Engineer: What are the two sequences we start from?

Analyst: The target is a TNase-like domain-containing protein from Clostridium chromiireducens, possibly one domain of it.
Target: MYEDNNARSAVITNIVDGDTFEADVKLGYGVTVNLRFRIFGINTPEVFGPEKENGIISKEFVVEKFLNRTVTIVNKGLDSFRRNLADVYFDSNGVQASLGELLCTQGLAEHKSYK
The binder is a nanobody, numbered straight along its chain.
Starting binder: QVQLQESGGGLVQAGGSLRLSCAASGRTDGIAIMGWFRQAPGKEREFVAAILWLEGRTYDADSVKGRFAISRDNAKNTVYLQMNSLKPEDTAVYYCAAIQQGYLLTIAESYNYWGQGTQVTVSS

Predicted complex (target, then binder):
Amino acid sequence: MYEDNNARSAVITNIVDGDTFEADVKLGYGVTVNLRFRIFGINTPEVFGPEKENGIISKEFVVEKFLNRTVTIVNKGLDSFRRNLADVYFDSNGVQASLGELLCTQGLAEHKSYK
Amino acid sequence: QVQLQESGGGLVQAGGSLRLSCAASGRTDGIAIMGWFRQAPGKEREFVAAILWLEGRTYDADSVKGRFAISRDNAKNTVYLQMNSLKPEDTAVYYCAAIQQGYLLTIAESYNYWGQGTQVTVSS
Repeated sequence: MYEDNNARSAVITNIVDGDTFEADVKLGYGVTVNLRFRIFGINTPEVFGPEKENGIISKEFVVEKFLNRTVTIVNKGLDSFRRNLADVYFDSNGVQASLGELLCTQGLAEHKSYK
Repeated sequence: QVQLQESGGGLVQAGGSLRLSCAASGRTDGIAIMGWFRQAPGKEREFVAAILWLEGRTYDADSVKGRFAISRDNAKNTVYLQMNSLKPEDTAVYYCAAIQQGYLLTIAESYNYWGQGTQVTVSS
């Protein structure tokens, strides 16, 4: 029995803010779709209001490092606002690394608390 | 668990330069961001500059952009603030600060550790 791991190769095509992006996702059989994703389990600062300056900082980091880059997206389903949630992985010198964890380690995002 | 020590403050004439240093000691391997804030008498503590400790990218407040530059020396666990073209309005106590847990690098309340401060006085 085949079980889909929900992992797909994708190219990031647009950065909306530090935790939200659009990507061309390769679904297999020559099919590619553009989808919008929210990075699962983290928050970045808002790109408006009192957090705007920090939101732009997080966004610009992701733009510089990840725009047009090939990543692996693991679909985590939809949140309560029907946004696609994803874990995002990339190659870091031959080792798989998490974009969400990178942002937190850099001080550009915080982990979401689920209580 | 992280101790920060500033140095390099002093009196300087307008148009002059100073270089501030901040040495970090203790449990420094968890630091995400190092930054500089300043506080003039009767004013709120103001963001000046920050550096992503691991990646090295820097951010400057608009009031100092083009005049101040933050940098780091990883081997010495030290950050620097190079201050050029100094103006009397740059007169303040300058504080080194670090984030270990947090992510709003321009907001003083996000910083977990603070130095004691070093006075910079710019005379006209």

Engineer: Where does the binder sit?

Analyst: On a target helix running from E51 to K65, the short stretch T105 and Q106, and two loops, N43 to P45 and G107 to E110. From the binder's CDR1, I33 rests on target G107. From CDR2, L52 covers target F61 and L108, E55 pairs its charge with target K65, R57 does so with target E64, and Y59 sits on target I57. CDR3 supplies Y103, L104, L105 and T106, which reach both loops and the start of the helix.

Engineer: How solid is this?

Analyst: The structures and every verdict on binding come from computation, not from experiment. Whether any of these designs really binds is unknown.

Engineer: The first round is L to G at position 104, in CDR3. What's its effect on binding?

Analyst: Positive, by prediction, and plainly so; G104 is carried forward. L104 lay against target P45 and N54, while G104 only comes near N54 and G107. Elsewhere, binder A32 now touches target Q106, and the hydrogen bond of Y103 moves from target E110 to E51. Perhaps the smaller residue lets its neighbours settle better, though the contacts don't prove it.

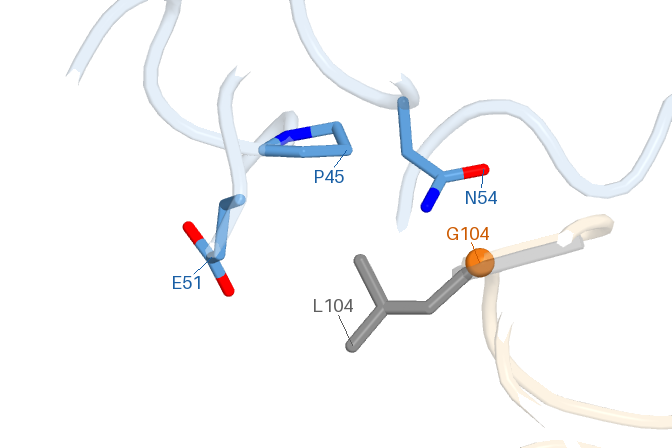
L to G at position 104, with the old side chain in gray, the new one in orange and target residues P45, E51 and N54 in blue. Throughout, dashed lines are the polar contacts of just the one model drawn; the text counts only contacts that most of the models share.

Engineer: Next, L to I at position 52, in CDR2. How does it change the affinity for the target?

Analyst: Affinity is predicted to decrease, so L52 stays. L52 packs against target F61 and L108. I52 keeps L108 and touches Q106, but loses F61. Both side chains are greasy and equal in size, so the likely issue is shape: the branching of isoleucine seems to suit this spot less well.

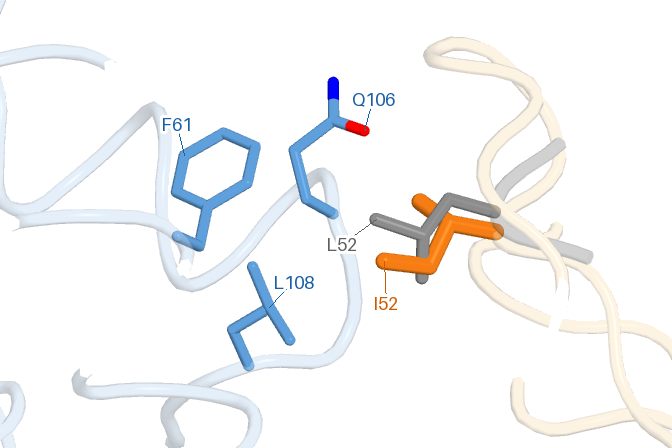
L to I at position 52, drawn with target residues F61, Q106 and L108.

Engineer: Same position, now L to H. Is that an upgrade?

Analyst: No, a downgrade, and a large one in the predictions; the current lead is unchanged. L52 has its greasy contact with target F61 and L108, whereas H52 can't be placed with any confidence. A plausible reason is polarity: histidine is a poorer match for two greasy neighbours.

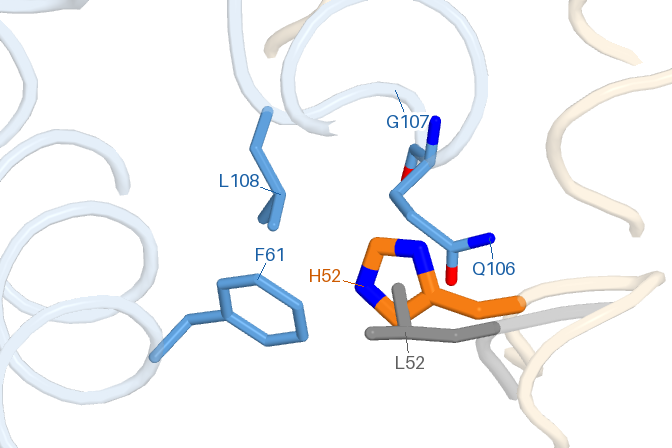
L to H at position 52, drawn with target residues F61, Q106, G107 and L108.

Engineer: Then Y to K at position 103, in CDR3. Its effect?

Analyst: Neutral, as predicted, so Y103 is kept. Y103 packs against target T44, P45, L108, A109 and E110, and hydrogen-bonds to E51. K103 gives up L108 and the bond to E51, but its side chain hydrogen-bonds to the backbone of T44 and forms a salt bridge with E110. The new polar and charged contacts probably make up for what is lost.

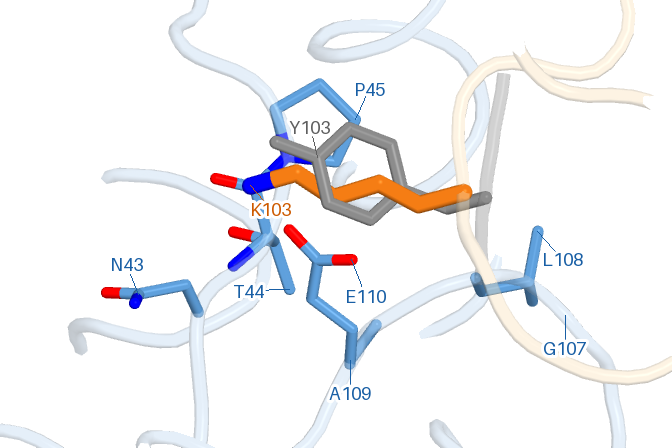
Y to K at position 103, drawn with target residues N43, T44, P45, G107, L108, A109 and E110.

Engineer: Back to position 52, with L to Y. What happens to the affinity?

Analyst: It is predicted to decrease by a wide margin, and L52 remains. The leucine's hold on target F61 and L108 gives way to a tyrosine with no dependable position. Y52 is aromatic, as F61 is, but it is also much larger than leucine, and that bulk may be what the site can't take.

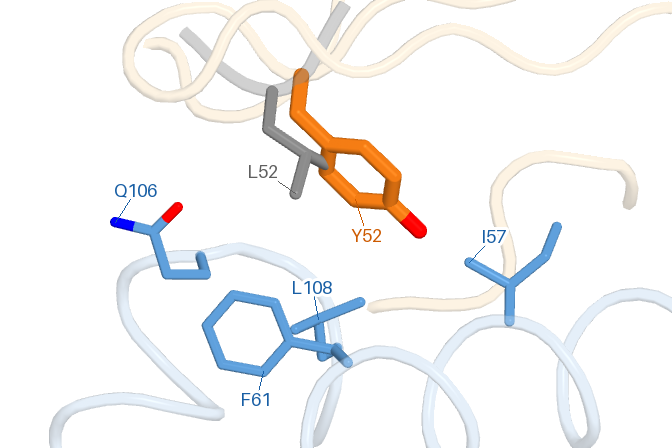
L to Y at position 52, drawn with target residues I57, F61, Q106 and L108.

Engineer: And L to S at position 52: an upgrade?

Analyst: No, a downgrade, again predicted to be large, and the edit is dropped. S52 has no reliable placement where L52 met target F61 and L108. Serine is small and polar, so it probably offers too little greasy surface to replace leucine.

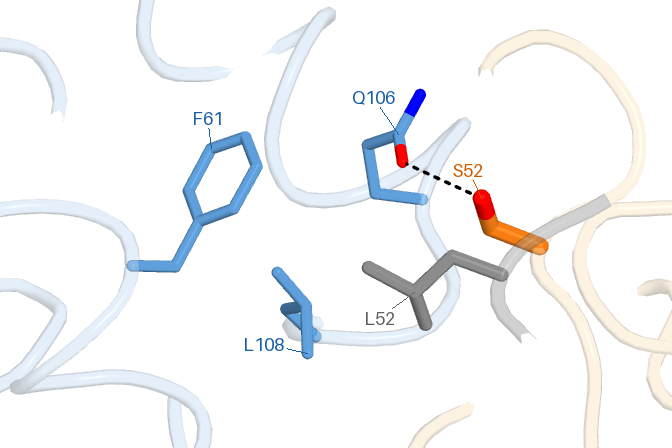
L to S at position 52, drawn with target residues F61, Q106 and L108.

Engineer: Now Y to F at position 103. In a word?

Analyst: Negative, plainly, in the predictions; Y103 stays. This edit removes little more than a hydroxyl. F103 keeps all the packing of Y103, against target T44, P45, L108, A109 and E110, but loses the hydrogen bond to E51. That bond is the likely difference. K103 lacked it too, but had new polar partners in exchange.

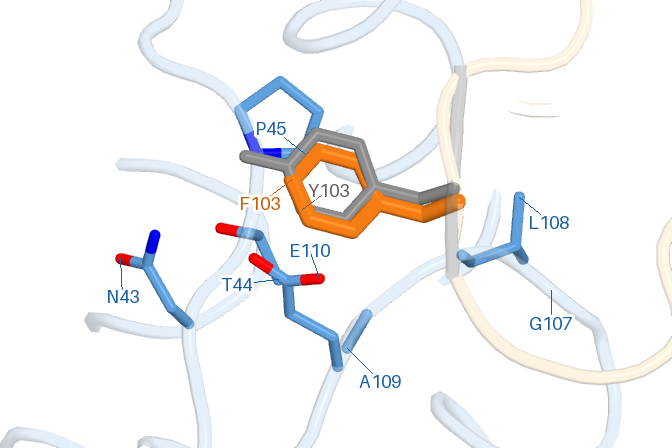
Y to F at position 103, drawn with target residues N43, T44, P45, G107, L108, A109 and E110.

Engineer: Next, E to S at position 55, in CDR2. How does the affinity respond?

Analyst: It is predicted to decrease sharply, so E55 is retained. E55 packs on target F61 and K65 and forms a salt bridge with K65. S55 has no trustworthy position. Serine carries no charge, so it can't pair with the lysine, which probably accounts for much of the loss.

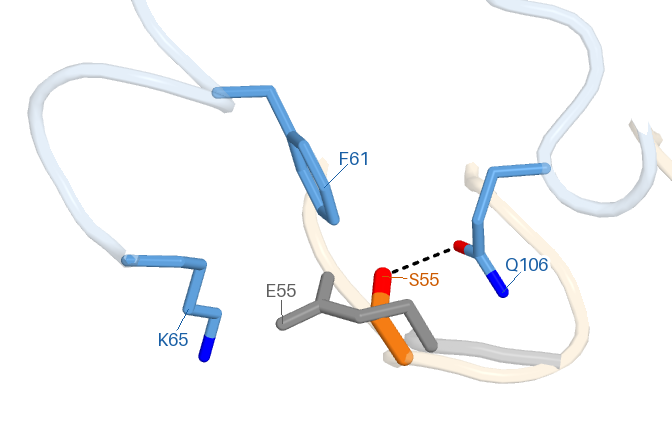
E to S at position 55, drawn with target residues F61, K65 and Q106.

Engineer: This round has two edits, both in CDR3: G to D at position 104 and T to K at position 106. Is the pair an upgrade?

Analyst: No, a large downgrade by prediction, and neither edit is carried forward. G104 merely sits near target N54 and G107. T106 does more: it packs on target E53 and N54, and both its side chain and its backbone hydrogen-bond to N54. Neither replacement can be placed confidently. D104 would bring a negative charge close to the acidic E51 and E53, which may hurt, but the round can't say which edit does the damage.

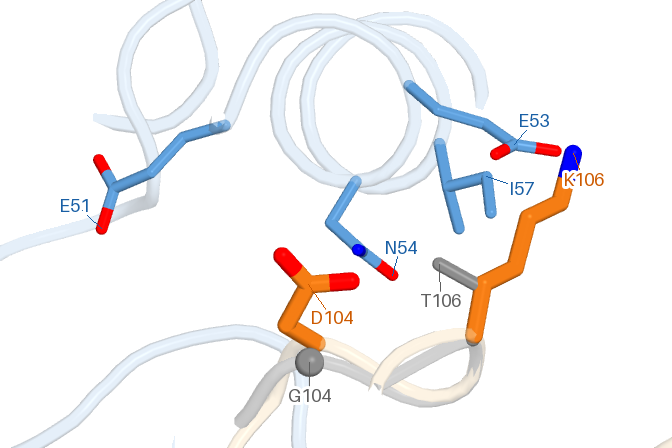
G to D at position 104 and T to K at position 106, laid onto the earlier design's pose with target residues E51, E53, N54 and I57.

Engineer: G to E at position 102, also in CDR3. The effect?

Analyst: Negative, and strongly so in the predictions; G102 stays. It lies close to target G107, L108, A109 and E110 with only light contact. E102 has no settled position. The likely trouble is a larger, negatively charged side chain in a tight spot beside the target's own E110.

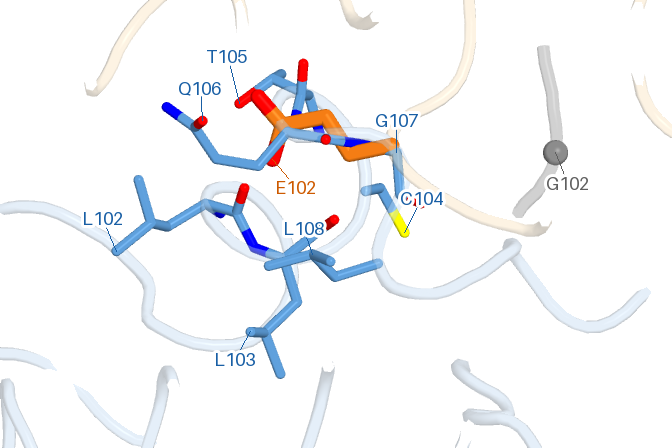
G to E at position 102, laid onto the earlier design's pose with target residues L102 to L108.

Engineer: L to N at position 105. What does it do to the affinity?

Analyst: A large decrease is predicted, so L105 is kept. L105 packs on target I57, and its backbone hydrogen-bonds to N54. N105 can't be positioned with confidence. Asparagine is polar, so it is probably a poor partner for the greasy I57.

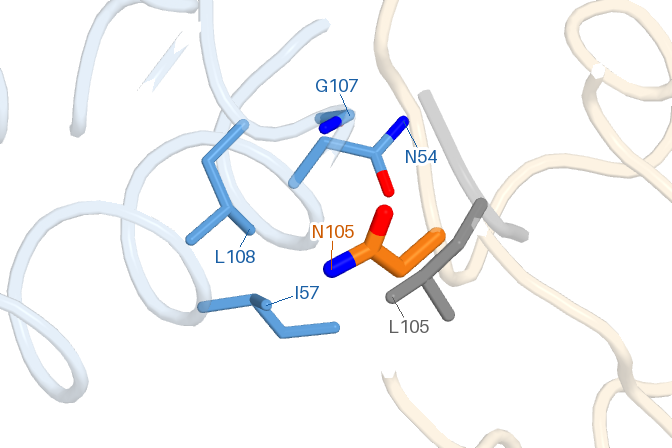
L to N at position 105, drawn with target residues N54, I57, G107 and L108.

Engineer: Now I to T at position 107, near the end of CDR3. An upgrade?

Analyst: Yes, a plain upgrade by prediction, and T107 joins G104 in the current lead. I107 only grazes target N54, while T107 hydrogen-bonds to it. The gain fits a simple reading: a polar side chain suits a polar neighbour better than a greasy one does.

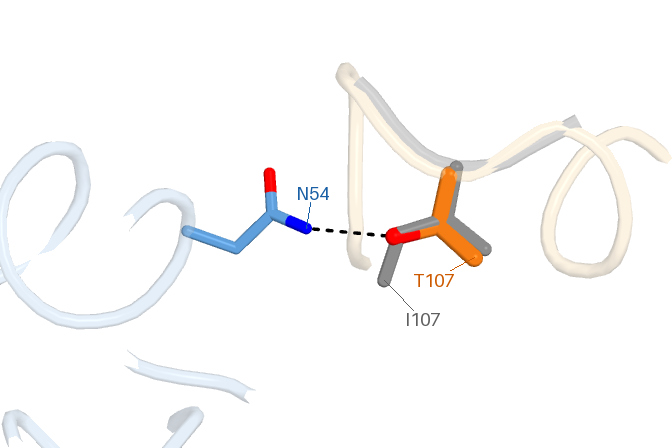
I to T at position 107, drawn with target residue N54.

Engineer: On to CDR1, with A to I at position 32. In a word?

Analyst: Negative, with a large predicted loss; A32 remains. A32 packs on target Q106. I32 loses that and only skims T105 and G107. Nearby, Y103 picks up a contact with target G107 but drops its hydrogen bond to E51. The extra bulk of isoleucine probably disturbs a close fit.

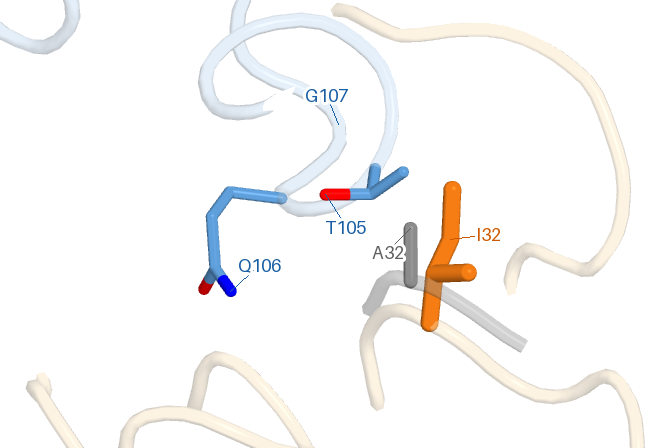
A to I at position 32, drawn with target residues T105, Q106 and G107.

Engineer: Another pair: D to F at position 29, in CDR1, and E to D at position 55. How does the affinity change?

Analyst: It is predicted to increase, plainly, and both edits are carried forward. D55 keeps the salt bridge with target K65 and the packing on F61, though it no longer packs on K65. Position 29 has no steady contact with the target before or after. So the contacts don't explain the gain, and it can't be credited to either edit alone. What they do show is that the shorter acid still reaches the lysine.

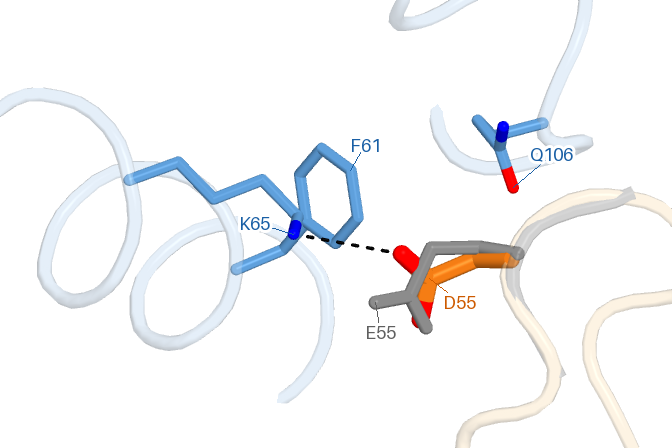
E to D at position 55, drawn with target residues F61, K65 and Q106.

Engineer: Position 104 again, G to T. Is it an upgrade?

Analyst: No, a downgrade, and a large one as modelled; G104 stays. The glycine sits lightly by target N54 and G107, and T104 finds no dependable position there. This edit stands alone, so the loss belongs to position 104. Even a modest side chain seems to be too much for it now.

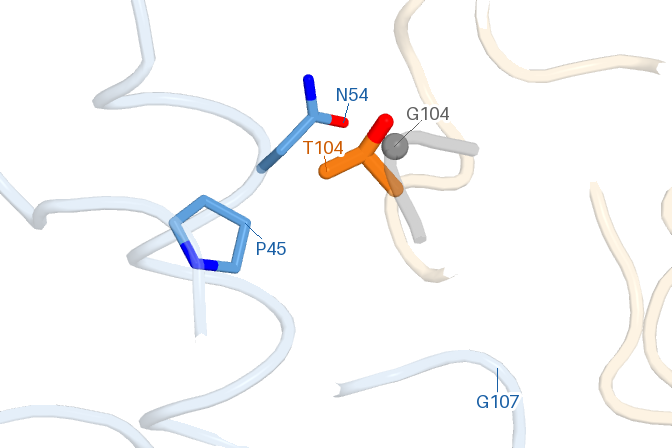
G to T at position 104, drawn with target residues P45, N54 and G107.

Engineer: Then L to R at position 52 together with G to K at position 104. The effect?

Analyst: Negative, by a large predicted margin, and both edits are dropped. K104 does gain contacts, with target P45, E51 and N54, including a salt bridge with E51. But R52 keeps only F61 and loses L108, I33 leaves target G107, and Y103 loses its bond to E51. Binder D55 also ends up near target E64, which has the same charge. The new salt bridge apparently doesn't cover these losses, though the two edits can't be judged separately.

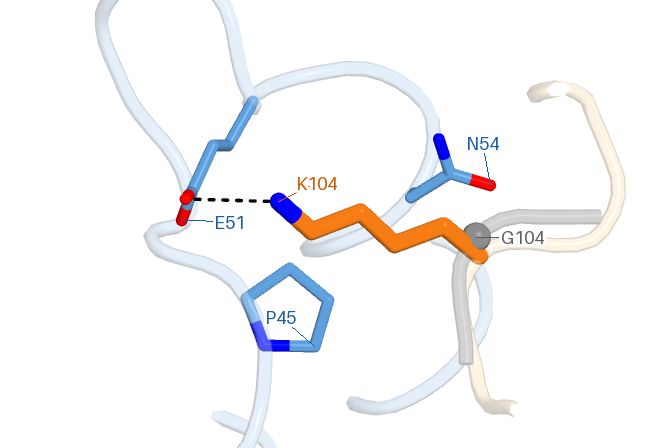
G to K at position 104, drawn with target residues P45, E51 and N54.

Engineer: And Y to N at position 103 with G to H at position 104. What becomes of the affinity?

Analyst: It is predicted to decrease greatly, so the current lead stands. Y103 packs on target P45, L108, A109 and E110 and hydrogen-bonds to E51, while G104 lies near N54 and G107. Neither N103 nor H104 has a reliable placement. Asparagine is smaller and not aromatic, so it probably can't cover what tyrosine does, but the blame can't be divided between the two.

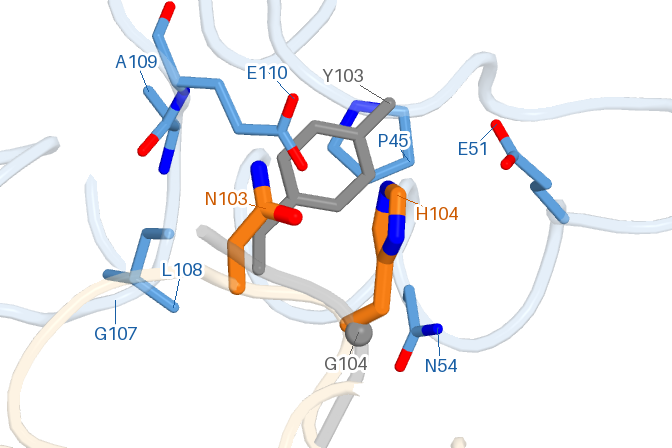
Y to N at position 103 and G to H at position 104, drawn with target residues P45, E51, N54, G107, L108, A109 and E110.

Engineer: Which design comes out best overall?

Analyst: The one carrying F29, D55, G104 and T107. It is predicted to bind far better than the start, with moderate confidence in its modelled interface.
Final binder: QVQLQESGGGLVQAGGSLRLSCAASGRTFGIAIMGWFRQAPGKEREFVAAILWLDGRTYDADSVKGRFAISRDNAKNTVYLQMNSLKPEDTAVYYCAAIQQGYGLTTAESYNYWGQGTQVTVSS

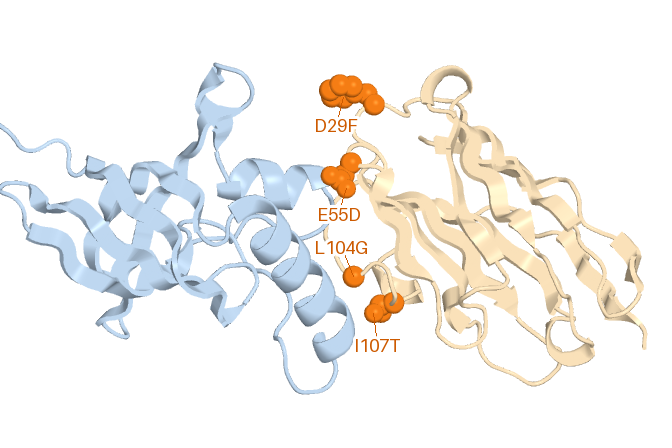
The whole final complex, with the target in pale blue, the binder in pale orange and the side chains that differ from the start as orange spheres.

Engineer: So what does this target want from a binder?

Analyst: The predictions favor a greasy side chain of leucine's shape at position 52, against target F61 and L108. Isoleucine, histidine, tyrosine and serine all do worse there alone, and arginine does in a pair. L105 fills a similar role on target I57, where asparagine fails.

Engineer: And the polar contacts?

Analyst: Position 55 wants an acid to pair with target K65. Glutamate and aspartate both make that bridge, and serine is predicted to cost a lot. At position 103, tyrosine combines broad packing with a hydrogen bond to target E51. Lysine is a predicted equal, but phenylalanine is worse. Target N54 rewards polar partners: T107 bonds to it, and T106 does so as well, though T106 was only tested alongside another edit.

Engineer: What should be avoided?

Analyst: Bulk where the fit is close. The predictions favor alanine at position 32 and glycine at 102 and 104. At 104, leucine and threonine each lose to glycine in direct comparison, while aspartate, lysine and histidine were only seen in losing pairs. Extra negative charge near target E51, E53 and E110 also looks risky. F29 remains an open question, since it came with D55 and touches nothing steadily.